Editing a nanobody against a Halorientalis DUF7344 protein

The target was a DUF7344 domain-containing protein from Halorientalis, and the sequence used may cover just one domain of it. The site was a largely helical, acidic surface, with a small nonpolar patch where a loop meets a helix.

Target sequence: MTPREYESDGRGLDSTADPSFDRWLELLAHRDRRLVLSTLAENGDERIPVSVLSDEVARERGDDVNPEAVLIDLHHVHLPKLSREDIIEYDPEESLVTYRGHDGLERCLRAVQDAAAD

Starting nanobody sequence: QVQLQESGGGLVQAGGSLRLSCATSTHISSKYIMAWFRQAPGKEREFVAVLHVSSGYTDYANSVKNRFTISRDNAKNTVYLQMNSLKPEDTAVYYCAAGTRAGRLFKASGYDNWGQGTQVTVSS

Here is the predicted structure of the unmutated complex.
Amino acid sequence: MTPREYESDGRGLDSTADPSFDRWLELLAHRDRRLVLSTLAENGDERIPVSVLSDEVARERGDDVNPEAVLIDLHHVHLPKLSREDIIEYDPEESLVTYRGHDGLERCLRAVQDAAAD
Amino acid sequence: QVQLQESGGGLVQAGGSLRLSCATSTHISSKYIMAWFRQAPGKEREFVAVLHVSSGYTDYANSVKNRFTISRDNAKNTVYLQMNSLKPEDTAVYYCAAGTRAGRLFKASGYDNWGQGTQVTVSS
């Protein structure tokens, strides 16, 4: 055991030492996924309909964004990706999402959103 | 800013029903999330019901689920809370609230506009 290997995921955003950091960056590389995660994290562990998420994403992206197109992409691309990484529970039959979360991912999310908000 | 005015509160026996109304100053467009909260003396304002206007999604606090129903009438610019099977623990001031963000659906901090409240008192 080396002294530097005692650290857990709470070490902050050290991309060279934490393989989870690269996975989180991949999840966060899309604006719609970031907006979904923000909305879910603010609602805690309540079950949220995918249609509520698609409307929120469309509203945040701007006036000419079609919520139906966002809804399709959530169902086919974004929610399955988040579910495979165990960040959410996604029920495609009922179109419901429950947030599981991850403290490290949420810290990264806040940092990315602060950098993008300019 | 939408202005909200509640009405329909009063004194009712346990097991009874009331319907609260929340008149809005403008059309209840799809951008709004409408909610009811309540506050008993000495307690924090607590979530009761939510209506996400765009999607039609509704949800309720566990303590009122299957007894209360939130709805709206667009022609009358009014949101309703139908309260059935009332219990003494439902006694509170009931507030109508409006917001435009889905990030805090179940928390008072998620709502920008509030009515003045209407008293509901349920006697045993």

All structures and binding effects described here came from computation, not measurement. Residues are numbered sequentially along each chain, not by an antibody scheme.

On the target, Ile48, Pro49 and Val52 formed the nonpolar patch. Around it lay Asn43, Arg59 and the acidic Glu42, Glu46, Asp55, Glu56 and Glu60. The starting binder reached this surface with two of its binding loops, CDR2 and CDR3. Each round made one edit to the best design so far and was judged against that design.

Round 1 changed the binder's phenylalanine 106 to leucine. This CDR3 ring had rested against the target's Asn43, Glu46 and Ile48. Predicted affinity fell sharply, and the edit was dropped. Leucine still touched Glu46 and made a backbone hydrogen bond to it, but lost the other two partners, while binder Arg101 lost its salt bridge to target Glu56. The smaller side chain probably could not fill the ring's place.

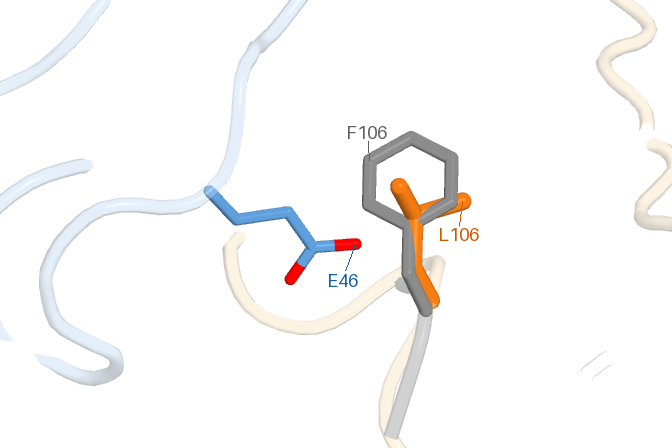
Phenylalanine 106 (gray) to leucine (orange) beside target Glu46 (blue), with the old binder laid onto the new pose. Dashes in these pictures mark polar contacts in a single prediction; the text counts only contacts that most of the models share.

Round 2 changed histidine 52 to valine in CDR2, where the histidine had lain against the target's Val52 and Asp55. The variant ranked far lower and was set aside. It could not be placed on the target with confidence, so any explanation is tentative, but a short, branched side chain may be a poor substitute for a flat, polar ring.

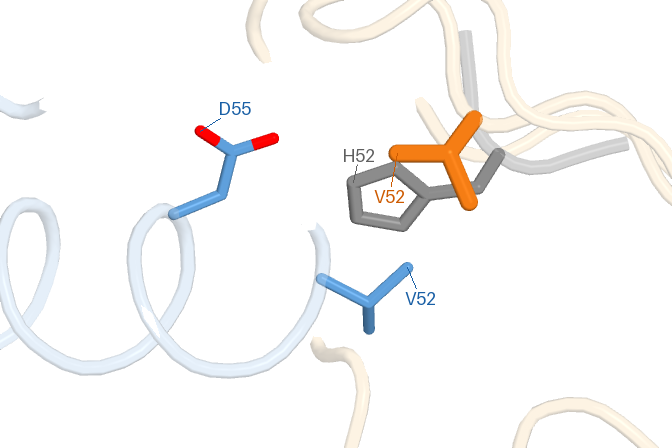
Binder histidine 52 to valine, with target Val52 and Asp55.

In round 3, the edit was alanine 102 to glutamate. This CDR3 alanine had sat against target Glu56, with backbone hydrogen bonds to that residue and to Asn43. The edit was predicted to impair binding severely, so alanine stayed. No reliable binding arrangement emerged. Glutamate plausibly brought both excess bulk and a repelling charge close to Glu56.

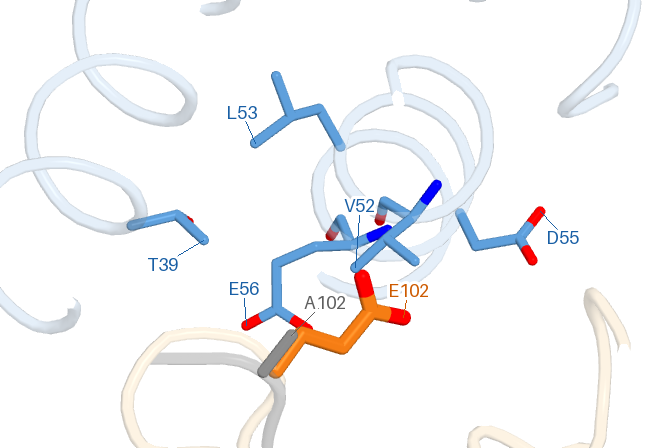
Alanine 102 to glutamate, laid onto the earlier design's pose near target Thr39, Val52, Asp55 and Glu56.

Round 4 changed tyrosine 57 to phenylalanine, removing the hydroxyl from a CDR2 ring that had covered the target's Pro49 and Val52. Predicted affinity rose, and this became the best design so far. Phenylalanine touched the same residues, so the contacts alone did not explain the gain. A ring without a polar tip may cost less to bury against a nonpolar patch.

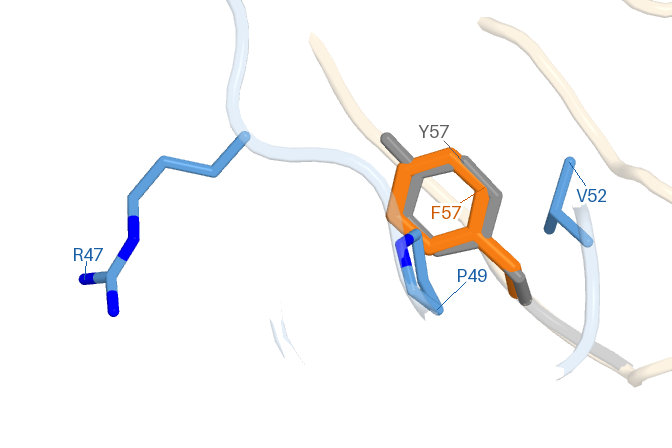
Tyrosine 57 to phenylalanine, with target Arg47, Pro49 and Val52.

Round 5 took the new phenylalanine 57 to aspartate, replacing the ring on target Pro49 and Val52. This was computed to be highly unfavorable, and Phe57 was retained. The variant had no dependable pose. A small, charged side chain would probably cover little of the patch and gain nothing there in return for shedding water.

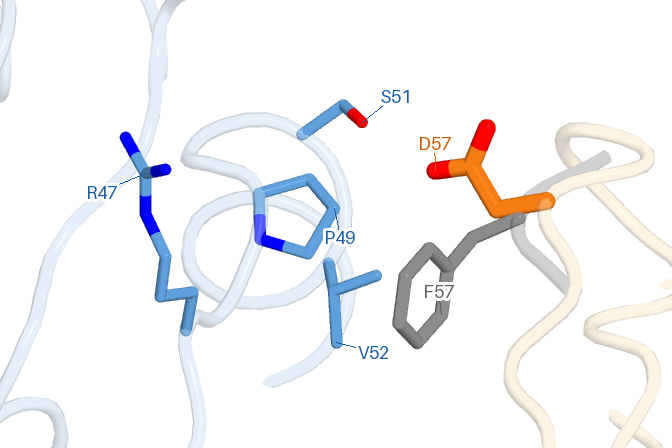
Phenylalanine 57 to aspartate, laid onto the earlier design's pose near target Arg47, Pro49, Ser51 and Val52.

Round 6 changed alanine 102 to proline, at the CDR3 position whose backbone had bonded to target Asn43 and Glu56. The design ranked far lower and was discarded. Proline lay against the target's Asp55 and Glu56 but made neither hydrogen bond. Binder Phe57 also lost contact with target Val52, and binder Arg101 lost its salt bridge to Glu60. Proline lacks a backbone NH and restricts the chain's shape, so it probably disturbed a close fit that alanine allowed.

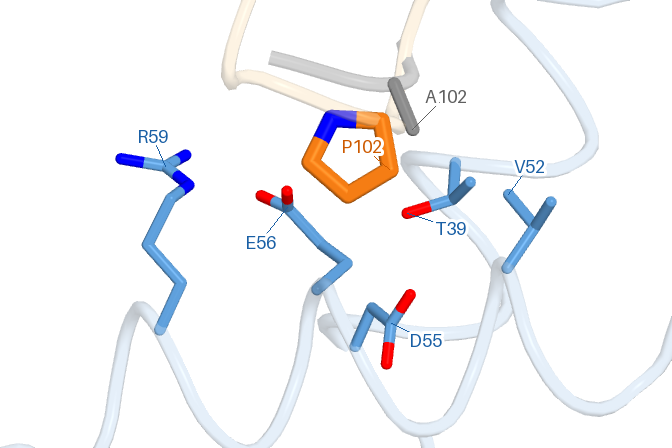
Alanine 102 to proline, with target Thr39, Val52, Asp55, Glu56 and Arg59.

Round 7 changed arginine 101 to lysine in CDR3. The arginine had formed salt bridges with the target's Glu56 and Glu60. The edit was expected to reduce affinity and was not kept. Lysine only grazed target Glu56 and Arg59, and the binder's Leu105 and Phe106 no longer rested on Asn43. Positive charge alone was apparently insufficient, perhaps because arginine's broad guanidinium group can span two carboxylates more easily than lysine's amine.

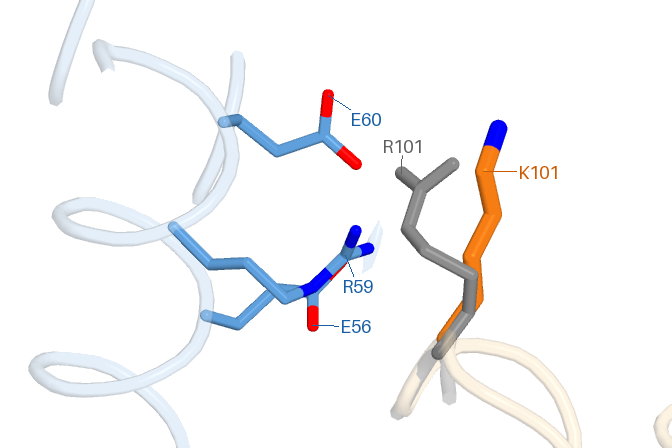
Arginine 101 to lysine, with target Glu56, Arg59 and Glu60.

In round 8, the binder's histidine 52 was changed to leucine, replacing the ring beside target Val52 and Asp55. Predicted affinity fell steeply, so histidine remained. Leucine kept the Val52 contact but not the one with Asp55. New contacts appeared elsewhere, while binder Leu105 and Phe106 lost their packing against target Asn43. A purely nonpolar side chain seemed ill suited to this boundary between nonpolar and charged surface.

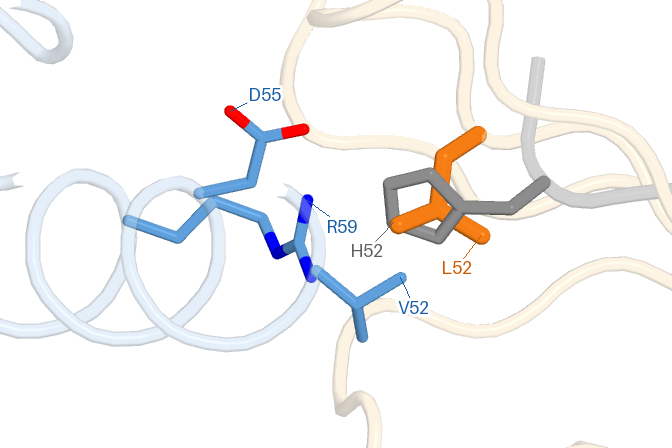
Binder histidine 52 to leucine, with target Val52, Asp55 and Arg59.

Round 9 changed the same histidine 52 to tyrosine, putting a different ring where histidine had met target Val52 and Asp55. The variant ranked far lower and was dropped. Tyrosine touched both residues, so the contacts did not account for the loss. Histidine's smaller size or its ring nitrogens may have mattered.

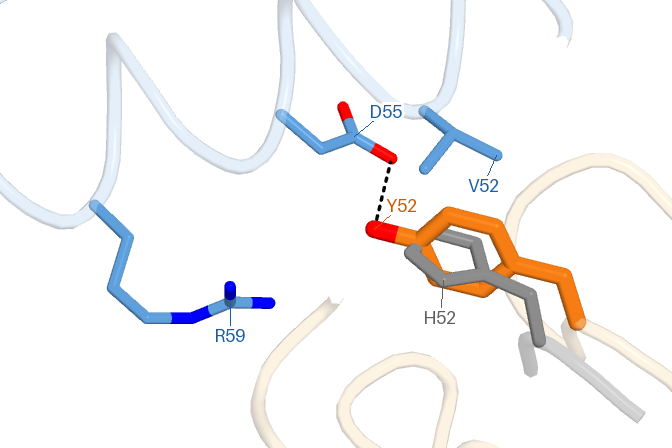
Binder histidine 52 to tyrosine, with target Val52, Asp55 and Arg59.

Round 10 changed phenylalanine 106 to tyrosine, adding a hydroxyl to the CDR3 ring that had touched target Asn43, Glu46 and Ile48. This was predicted to impair binding greatly, and phenylalanine stayed. Tyrosine kept Glu46 and hydrogen-bonded to the backbone of target Arg47, but lost Asn43 and Ile48, as leucine had. Binder Arg101 also lost its bridge to Glu60, and Ala102 its backbone bond to Glu56. Accommodating the hydroxyl may have shifted the loop at a cost greater than the new bond repaid.

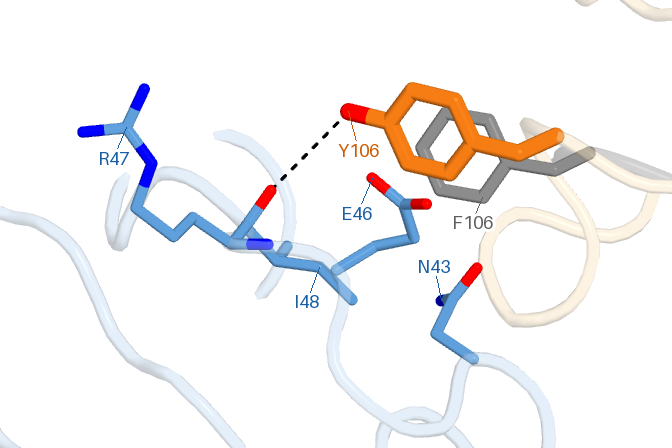
Phenylalanine 106 to tyrosine, with target Asn43, Glu46, Arg47 and Ile48.

The edit in round 11 was leucine 105 to phenylalanine. This CDR3 leucine had leaned on target Asn43 and made a backbone hydrogen bond to it. The change was computed to be strongly unfavorable and was left behind. No trustworthy pose was found, though the larger, stiffer ring may have crowded a stretch of loop that ran close to the target.

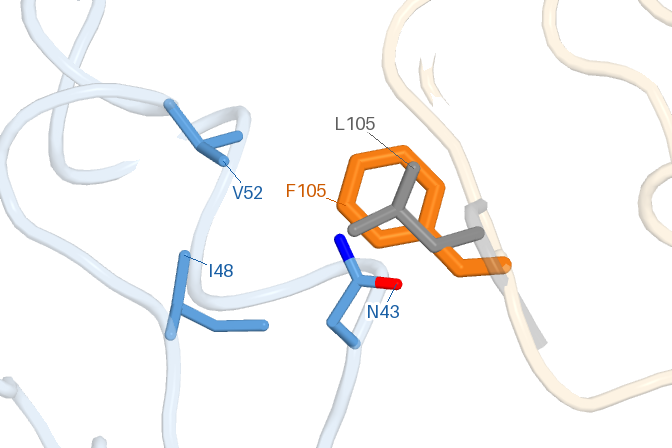
Leucine 105 to phenylalanine, with target Asn43, Ile48 and Val52.

Round 12 changed phenylalanine 57 to methionine, at the CDR2 contact with target Pro49 and Val52. Predicted affinity fell a long way, and Phe57 was kept. The variant's placement was uncertain. Since methionine is also nonpolar, the result suggested that the patch favored a flat, rigid ring over a flexible chain.

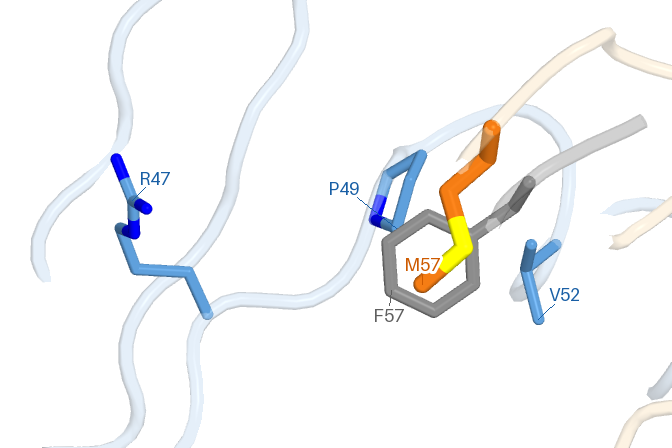
Phenylalanine 57 to methionine, with target Arg47, Pro49 and Val52.

Round 13 changed serine 54 to aspartate in CDR2, where the serine had hydrogen-bonded to target Asp55. The edit was expected to reduce affinity sharply and was rejected. The complex could not be modelled with confidence. Repulsion between the new carboxylate and Asp55 was a likely cause.

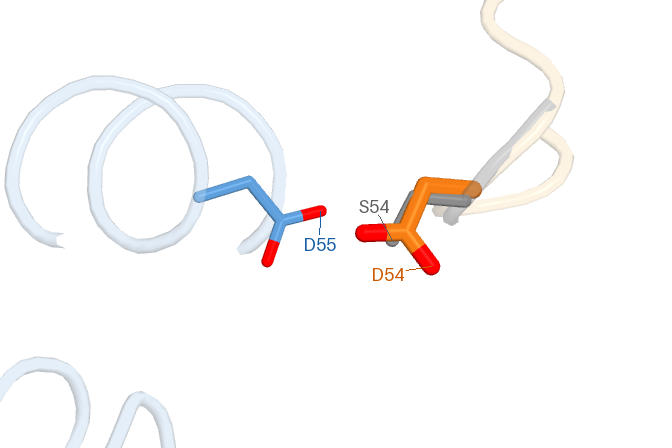
Serine 54 to aspartate, with target Asp55.

Round 14 changed the binder's histidine 52 to isoleucine, at its contact with target Val52 and Asp55. This design ranked far lower, leaving histidine in place. As with valine, there was no reliable pose to inspect. Taken together, the replacements suggested that neither nonpolar bulk nor a larger ring could reproduce histidine's combination of shape and polarity.

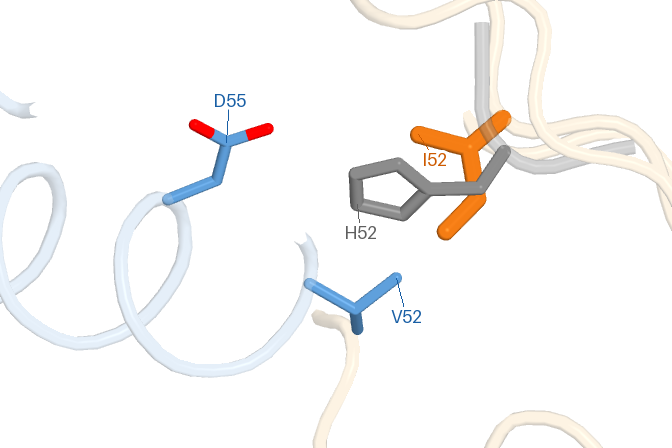
Binder histidine 52 to isoleucine, with target Val52 and Asp55.

Round 15 changed serine 54 to alanine, removing the hydroxyl from the CDR2 residue that had bonded to target Asp55. The edit was predicted to improve binding, and it joined Phe57 in the best design so far. Alanine only brushed the target's Asp55 and Arg59. However, binder His52 now hydrogen-bonded to Asp55 and binder Ser55 settled against target Ser51, while Phe106 lost its contact with Asn43. Removing the hydroxyl may have freed Asp55 for a better partner, which would explain how giving up a hydrogen bond could help.

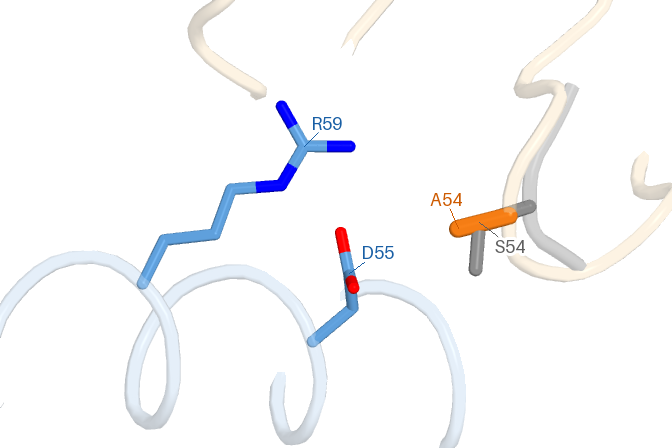
Serine 54 to alanine, with target Asp55 and Arg59.

In round 16, the edit was arginine 104 to tyrosine. This CDR3 arginine had lain against target Glu42 and made a backbone hydrogen bond to Asn43. Predicted affinity fell heavily, so arginine was retained. Tyrosine still touched Glu42, but the backbone bond was gone. That loss, along with the removal of a positive charge near an acidic surface, probably contributed.

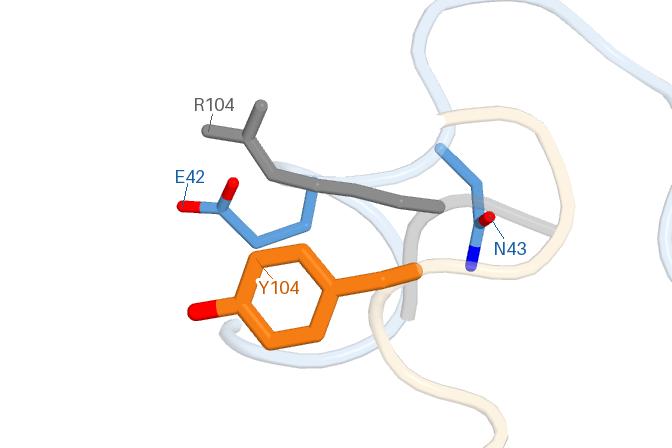
Arginine 104 to tyrosine, with target Glu42 and Asn43.

Round 17 changed threonine 100 to proline, at a CDR3 position with a backbone hydrogen bond to target Arg59. The variant ranked lower and was not carried forward. Proline kept that bond, and binder Gly103 gained a bond between its backbone and that of target Asn43, so the contacts did not explain the decline. Proline may have strained the loop.

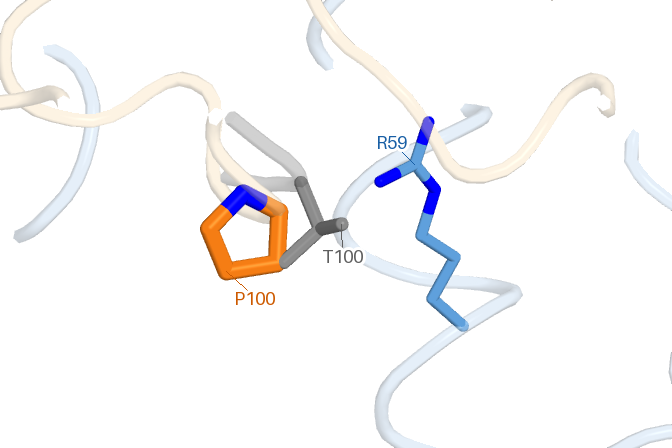
Threonine 100 to proline, with target Arg59.

The best design overall came from round 15 and carried two edits, tyrosine 57 to phenylalanine and serine 54 to alanine. It ranked higher than the starting nanobody, and its interface was predicted with confidence. In that model, Ser30 and Lys31 of the binder's CDR1 also made backbone hydrogen bonds to target Arg59.

Final nanobody sequence: QVQLQESGGGLVQAGGSLRLSCATSTHISSKYIMAWFRQAPGKEREFVAVLHVASGFTDYANSVKNRFTISRDNAKNTVYLQMNSLKPEDTAVYYCAAGTRAGRLFKASGYDNWGQGTQVTVSS

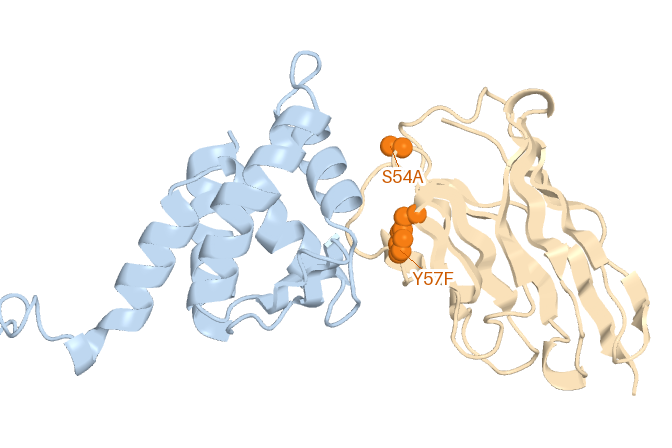
The whole final complex, with the target in pale blue, the binder in pale orange and the side chains that differ from the start as orange spheres.

Against this target, the predictions favored a CDR2 with phenylalanine at 57 over the target's Pro49 and Val52, histidine at 52 beside the target's Val52 and Asp55, and a small, uncharged alanine at 54. In CDR3, they favored arginine at 101 to bridge target Glu56 and Glu60, arginine at 104 beside Glu42, and phenylalanine at 106 against Glu46 and Ile48. They also favored keeping the binder's Thr100, Ala102 and Leu105, whose backbones bonded to the target at Arg59, Glu56 or Asn43.

The predictions argued against negative charge at binder positions 54, 57 and 102, proline at 100 or 102, and an aromatic ring at 104 or 105. They also argued against treating similar side chains as interchangeable, since lysine at 101, methionine at 57, tyrosine at 52, and leucine or tyrosine at 106 all lowered predicted affinity.